# Editing a nanobody against the KH domain of ribosomal protein uS3c

The nanobody covers an exposed strand edge and the neighbouring, largely hydrophobic helical surface of its target, the KH type-2 domain of small ribosomal subunit protein uS3c from Mesostigma viride. Structures and outcomes alike are computed, not measured: each effect comes from comparing predicted interfaces.

Target: IRKYLNAKLANAGVARIDIQRKADQVEIEIYTARPGLVVGRTGKGIENLIRDLQDKLRNKRKFRITITYLQ

Starting nanobody: EVQLVESGGGLVQPGRSLTLSCAASGFTFSSYYMGWYRQAPGKQRELVAAIGSQVIRRIDSVRGRFTISRDNAKNSIYLQMNSLRPEDTALYYCARMRYIYDPNLRNNYWGQGTQVTVSS

Folding the sequences together gives this model.
């Protein structure tokens, strides 16, 4: 998960990525100064990212992503 | 008609907690991102947090203190505000958002706001 996110978000101003694996979901927190680059123009970029992660892991576990804006 | 009705604001001492609620009607609730914004006197309205089905966006200054949540069955969002500080004093607005990130606030639908005042 971490290597994929680092590659996909390399130019999105990401300072930190926290990943927690819980019993019923994977929680990912992405810290960025440029949240628009992480989520894309309409927010569809983040939805596609979740779909890609689920496909690559061959896993239908719930994902929750939190984008924390570093002001 | 799109309606967003905020409640739960009030006057509280620093360090205390409040829970804001927003009841939504007039649209397919689960199809939209929802958010909380705040506006202090003389300041621009700023995002506090926004929520979709699998994604949350928030500002760093409220991390660990404020939690946004959503109940599609009740057509409602909530903002749990813990460890309140005087700088959190503002009019808090519920928003219906087309996108999880949209710098043009004119695209949002807004409630009337609920006042939160944190003072000794």
């Amino acid at each position: 998960i971490r290597k994929y996110l680092n590659a996909k978000l390399a130019n999105a101003g990401v300072a930190r990525i926290d990943i927690q694996r819980k019993a019923d979901q994977v929680e990912i927190e992405i810290y960025t100064a440029r949240p628009g680059l992480v989520v894309g123009r309409t927010g569809k970029g983040i939805e596609n990212l979740i779909r890609d992660l689920q496909d690559k892991l061959r896993n239908k576990r719930k994902f929750r992503i939190t984008i924390t804006y570093l002001q | 008609e799109v309606q967003l009705v905020e409640s739960g604001g009030g006057l509280v001492q620093p360090g205390r907690s409040l829970t804001l609620s927003c009841a939504a009607s007039g649209f397919t609730f689960s199809s939209y991102y929802m958010g909380w914004y705040r506006q202090a006197p003389g300041k621009q309205r700023e995002l506090v947090a926004a929520i979709g089905s699998q994604v949350i966006r928030r500002i760093d200054s409220v991390r660990g203190r404020f939690t946004i949540s959503r109940d599609n069955a009740k057509n409602s969002i909530y903002l749990q505000m813990n460890s309140l500080r005087p700088e959190d004093t503002a009019l808090y607005y519920c928003a219906r958002m087309r996108y999880i990130y949209d710098p043009n606030l004119r695209n949002n639908y807004w409630g009337q706001g609920t006042q939160v005042t944190v003072s000794s």

Numbering runs sequentially along each chain, and residues belong to the binder unless marked as the target's. Initially, Q54, I56 and R58 of the CDR2 loop, with framework D60, form backbone hydrogen bonds along target I65, I67 and Y69. CDR3 rests against target P35, G36, V39 and T42. Each mutant is built from and compared with the incumbent, the best design so far.

## S31D+S53D+M97S

What happens when serines in CDR1 and CDR2 become aspartates and a CDR3 methionine becomes serine?

Result: A predicted gain, and all three edits carry forward. None of these positions steadily touches the target before or after, so direct contacts do not explain it. Elsewhere, E46 gains a hydrogen bond to target Q71, while Y33 loses one to target E47.

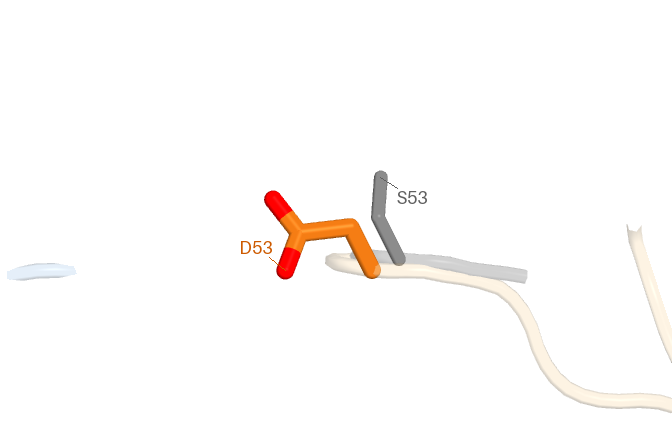
S53D, with no target residue near enough to draw; close-ups show old side chains gray, new ones orange and target residues blue. These views use one predicted model apiece and draw its polar contacts as dashes; the text follows the consensus of the predictions, so the two can differ.

## Y101I

Can isoleucine replace this CDR3 tyrosine?

Result: The mutant ranks worse. Y101 lies against target G36 and V39, whereas isoleucine cannot be placed reliably. A flat ring may suit the backbone exposed at glycine better than a branched chain does.

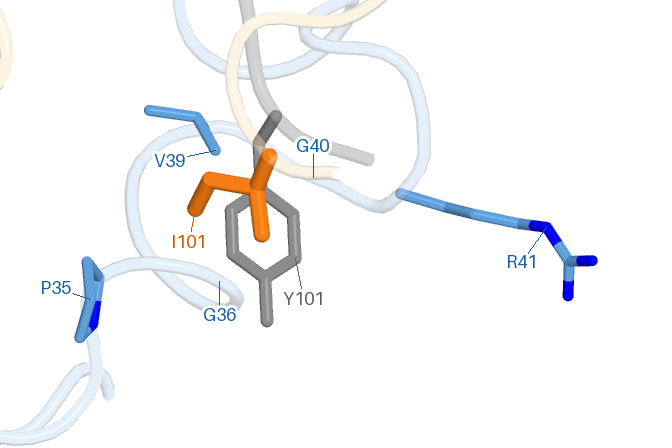
Y101I beside target P35, G36 and V39.

## Y99G

What does removing a CDR3 side chain do?

Result: Predicted binding is weaker. Tyrosine leans on target T42, which glycine only grazes, suggesting lost packing or excess loop flexibility. Y33 regains its bond to target E47, while E46 loses its bond to target Q71.

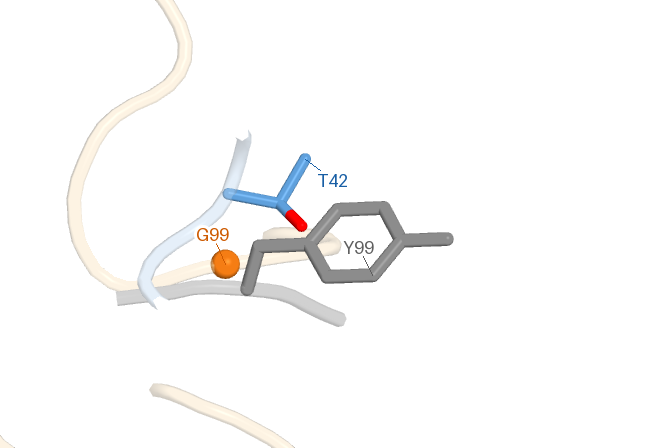
Y99G beside target T42.

## Y33F+I56R+R57K

How does the design fare without a CDR1 hydroxyl and with more positive charge in CDR2?

Result: A large predicted loss. In the incumbent, Y33 skims target E47, I56 meets target R64 and T66, and R57 meets target I67. The replacements have uncertain positions, and none can be blamed individually.

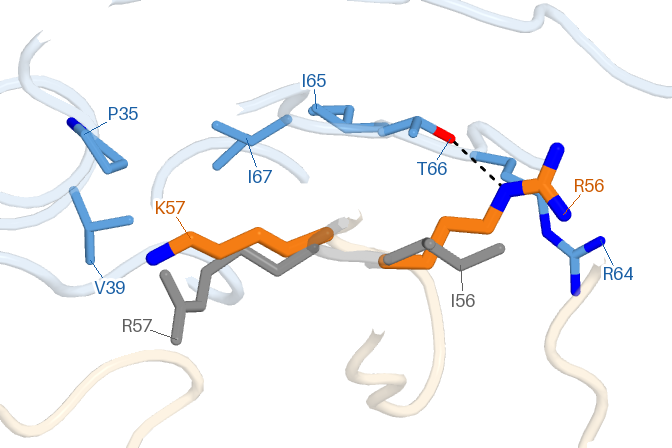
I56R+R57K along target R64 to I67.

## V55I+R58M+Y99Q

What follows from enlarging V55, neutralising R58 and removing the ring of Y99?

Result: The modelled interface deteriorates. Methionine cannot reproduce the salt bridge from R58 to target E29, and glutamine lacks the ring that rests on target T42. With no new residue reliably placed, the cause stays open.

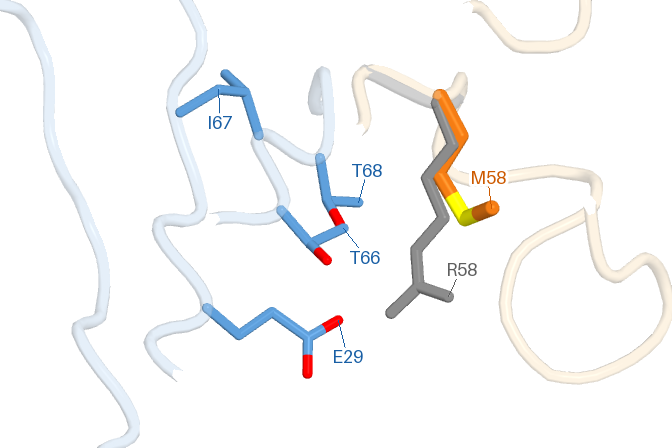
R58M near target E29, T66 and T68.

## I56V+R58K+Y99F

Do conservative edits in CDR2 and CDR3 make a difference?

Result: The mutant ranks far worse. The original residues pack against target R64, T66, T68 and T42, while the replacements' contacts are uncertain. Keeping charge and aromatic character is apparently not enough in this combination.

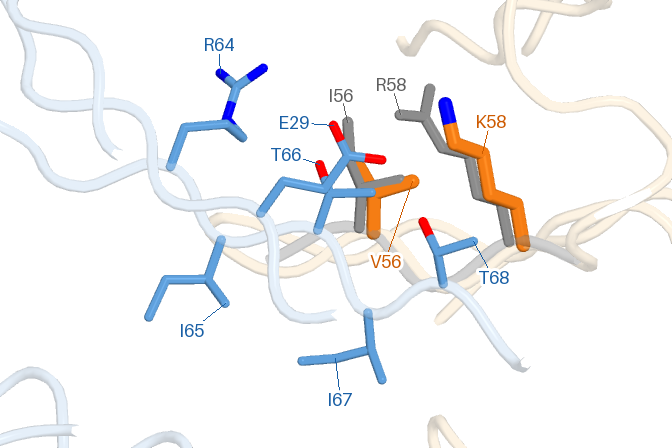
I56V+R58K near target E29, R64, T66 and T68.

## I56V+I59S+Y99S

What if three loop side chains shrink together?

Result: Predicted binding is much weaker. I56 touches target R64 and T66, I59 target Q71, and Y99 target T42. Reduced packing surface is a plausible cause, though the smaller residues cannot be located with confidence.

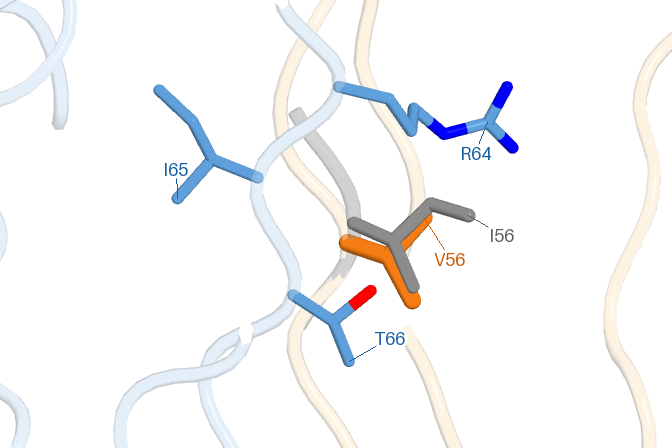
I56V beside target R64, I65 and T66.

## Q54F+R58T+I100R

How do a ring and a threonine in CDR2 combine with arginine in CDR3?

Result: The modelled interface deteriorates sharply. The edits remove the amide bonding to target Q54, the charge pairing with target E29 and a hydrophobic partner of target V39. Any could matter, and the new arrangement is unresolved.

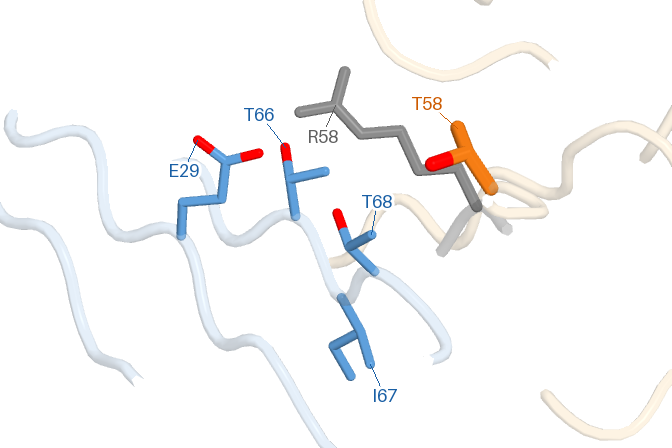
R58T near target E29, T66 and T68.

## V55F

Does phenylalanine suit this CDR2 position?

Result: The predicted loss is large. Valine lightly touches target I46, I50, I65 and I67, where helix meets strand. Phenylalanine finds no dependable placement, perhaps because this hydrophobic groove is too tight.

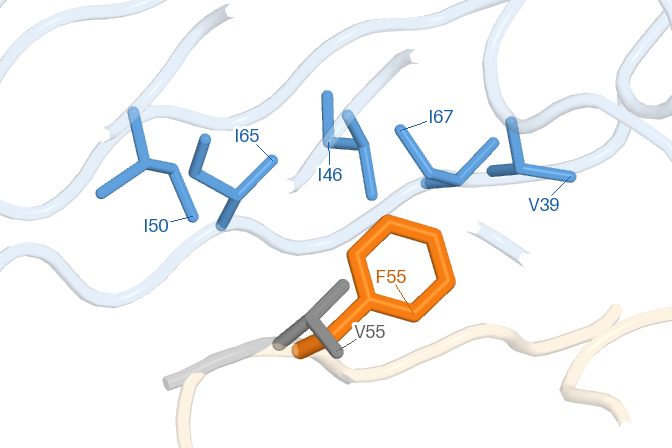
V55F among target I46, I50, I65 and I67.

## V55W

What about tryptophan instead?

Result: It ranks far worse. Valine's light contacts give way to an uncertain placement, again suggesting limited room. A loosely touching side chain need not mark a cavity to fill.

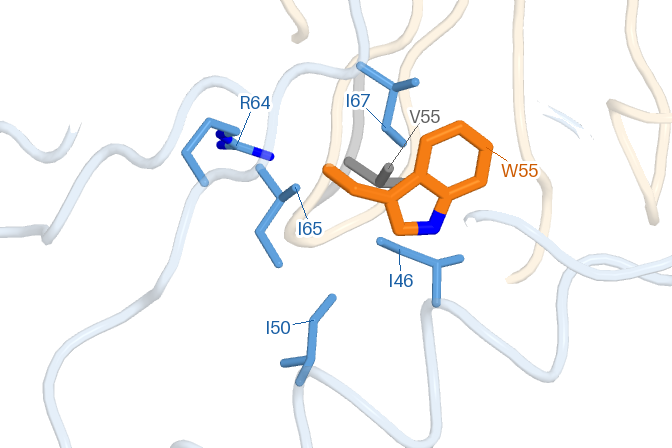
V55W among target I46, I50, I65 and I67.

## Y101N

How does a small amide compare with the CDR3 ring?

Result: Predicted binding weakens. Asparagine keeps target V39 and adds packing and a backbone hydrogen bond with target R41, but leaves target G36. R57 also loses target I67, and E46 its bond to target Q71. The new contacts apparently do not compensate.

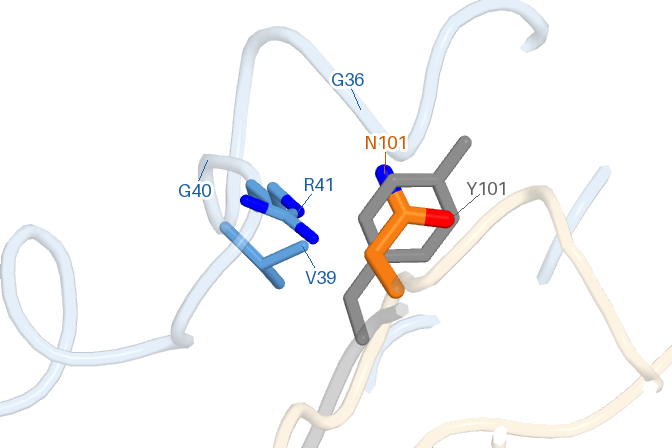
Y101N beside target G36, V39 and R41.

## Q54V+R57M+R58Q

What happens when CDR2 gains a valine and trades both arginines for neutral residues?

Result: A large predicted gain makes this the incumbent. M57 keeps target I67 and reaches target P35, a nonpolar patch that plausibly suits methionine. Q58 retains the strand hydrogen bonds and packing without the salt bridge to target E29. V54 touches target E47 instead of target I50 and Q54. Meanwhile, Y101 exchanges target V39 for target P35 and Y69. This comparison alone cannot apportion credit.

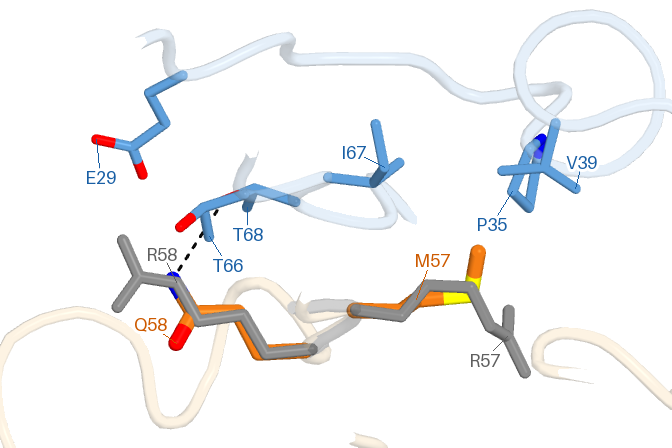
R57M+R58Q near target E29, P35, I67 and T68.

## V55N+M57A+Y101I

What do asparagine and alanine in CDR2 do alongside isoleucine in CDR3?

Result: The mutant ranks far worse. A57 loses target P35 and scarcely reaches target I67. I101 meets only target V39, which I100 no longer touches. N55 adds contacts with target I46 and I50, but burying an amide among hydrocarbons may be costly.

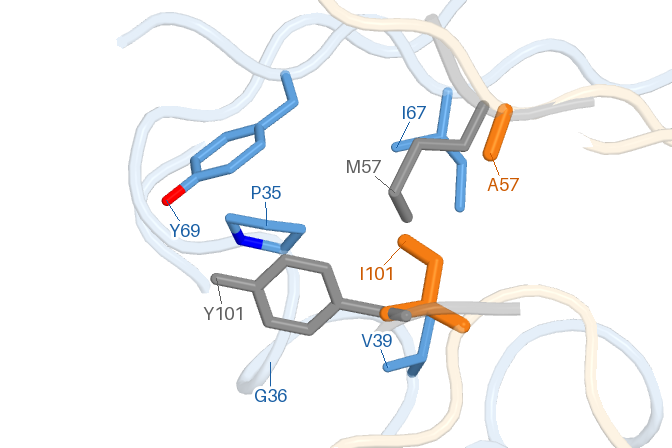
M57A+Y101I near target P35, V39 and I67.

## I59S+Y99P+Y101K

What comes of serine in CDR2 with proline and lysine in CDR3?

Result: A predicted loss. S59 only brushes target Y69 and Q71, P99 leaves target T42, and K101 abandons the tyrosine's patch to graze target K44. The binder shifts, bringing D53 near target E47, where like charges may offset a new backbone hydrogen bond.

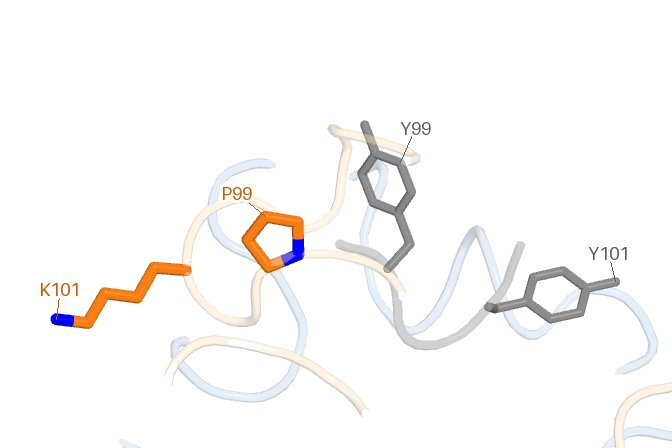
Y99P+Y101K, with the old binder laid onto the new pose and no target residue near enough to draw.

## Y101D

How does a negative charge fare here in CDR3?

Result: The modelled interface deteriorates. Aspartate hydrogen-bonds to the backbone of target G36 but gives up the ring's packing against target P35, G36 and Y69. Q58 also loses packing with target T68. One polar bond seems a poor exchange for broad coverage.

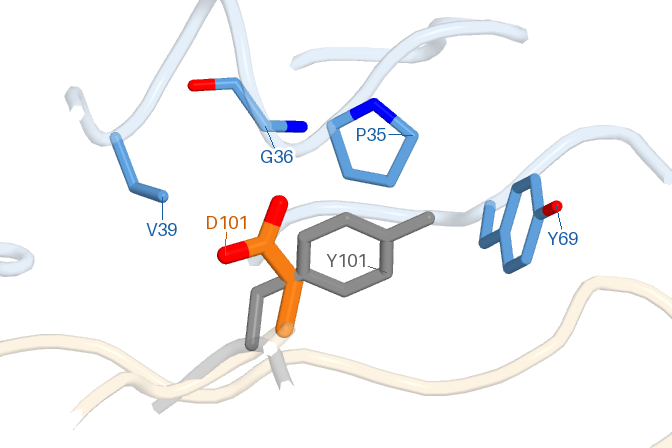
Y101D beside target P35, G36 and Y69.

## V54Q

What does restoring the original CDR2 glutamine do?

Result: Predicted binding is stronger, and the mutant becomes the incumbent. Binder Q54 leaves valine's partner, target E47, to pack against target I50 and hydrogen-bond with target Q54, probably helped by its reach and amide. Y101 returns from target Y69 to target V39. The earlier large gain therefore appears to belong to R57M+R58Q as a pair.

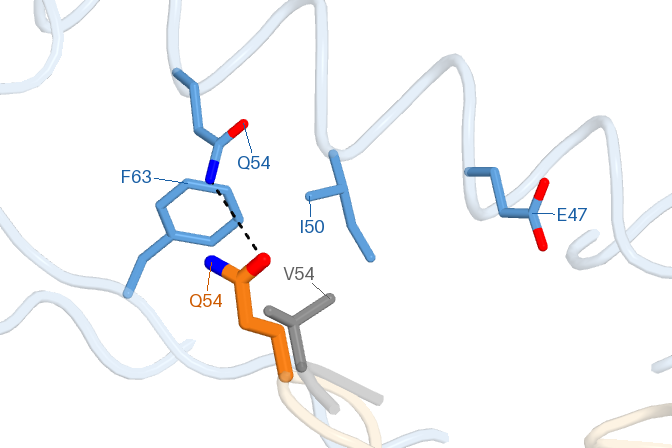
V54Q near target E47, I50 and Q54.

## V55L+I59F+Y101F

What if two CDR2 hydrophobic residues grow while Y101 loses its hydroxyl?

Result: Predicted binding is much weaker. L55 adds target I46 and I67, F59 keeps its partners, and F101 swaps target V39 for target Y69. Binder Q54 loses target I50 and Q54, bonding to the backbone of target F63 instead. Added bulk may displace CDR2, though no edit is isolated.

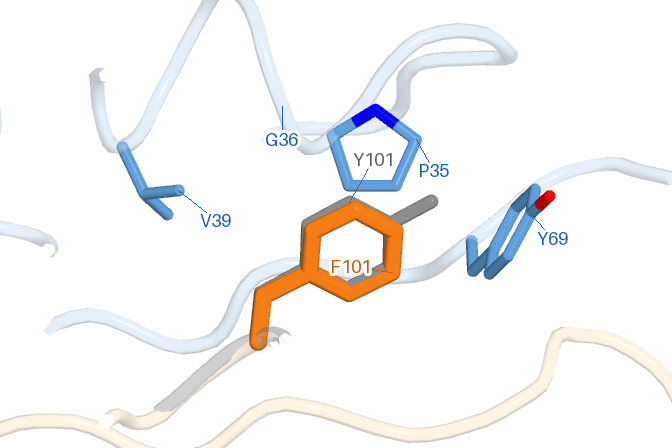
Y101F beside target P35, G36, V39 and Y69.

## Y33N+I56L+I59L

How do two CDR2 leucines fare with asparagine in CDR1?

Result: A large predicted loss. N33 has no steady contact, L56 packs against target I46 instead of target T66, and L59 loses target Y69. Positions 54 and 56 both lose their backbone bonds to target I65, suggesting that the strand pairing frays.

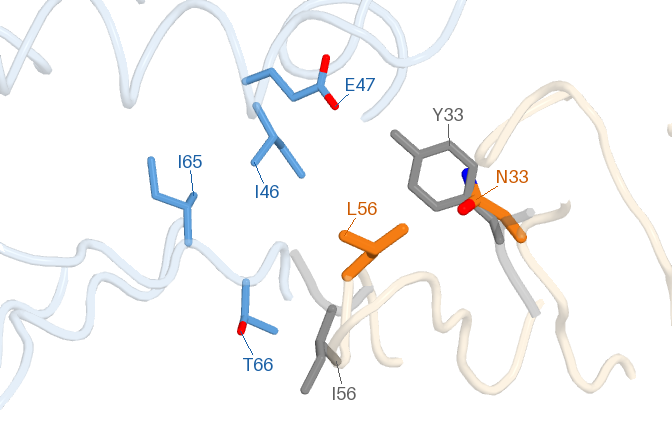
Y33N+I56L near target I46, E47, I65 and T66.

## The final design and what the target wants

The best design carries S31D+S53D+R57M+R58Q+M97S and ranks far better than the start, with a confidently predicted interface.

Final nanobody: EVQLVESGGGLVQPGRSLTLSCAASGFTFSDYYMGWYRQAPGKQRELVAAIGDQVIMQIDSVRGRFTISRDNAKNSIYLQMNSLRPEDTALYYCARSRYIYDPNLRNNYWGQGTQVTVSS

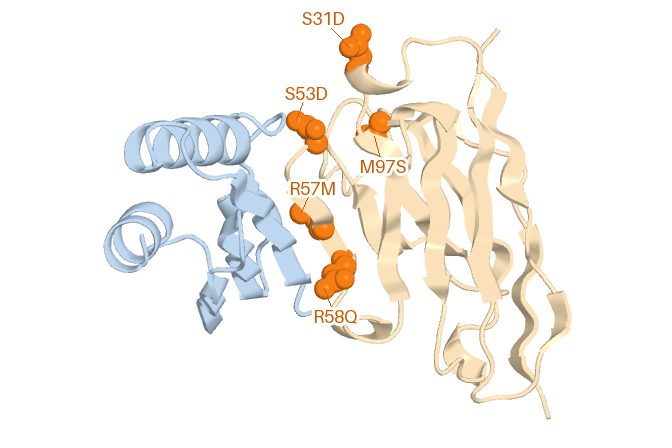
The final complex, with the target pale blue, the binder pale orange and side chains that differ from the start as orange spheres.

The predictions favor a binder strand whose positions 54, 56, 58 and 60 pair with the backbone of target I65, I67 and Y69. Along it, they favor glutamine at 54, compact valine at 55, and methionine at 57 together with glutamine at 58, with no need for a salt bridge to target E29. Isoleucines at 56 and 59 look worth keeping, although that evidence comes only from combined edits.

On the helical side, the predictions favor tyrosine at 99 against target T42 and at 101 over target P35, G36 and V39, with hydrophobic I100 between them. They argue against aromatic bulk at 55, glycine at 99, smaller nonaromatic residues at 101, and combinations that loosen the backbone pairing.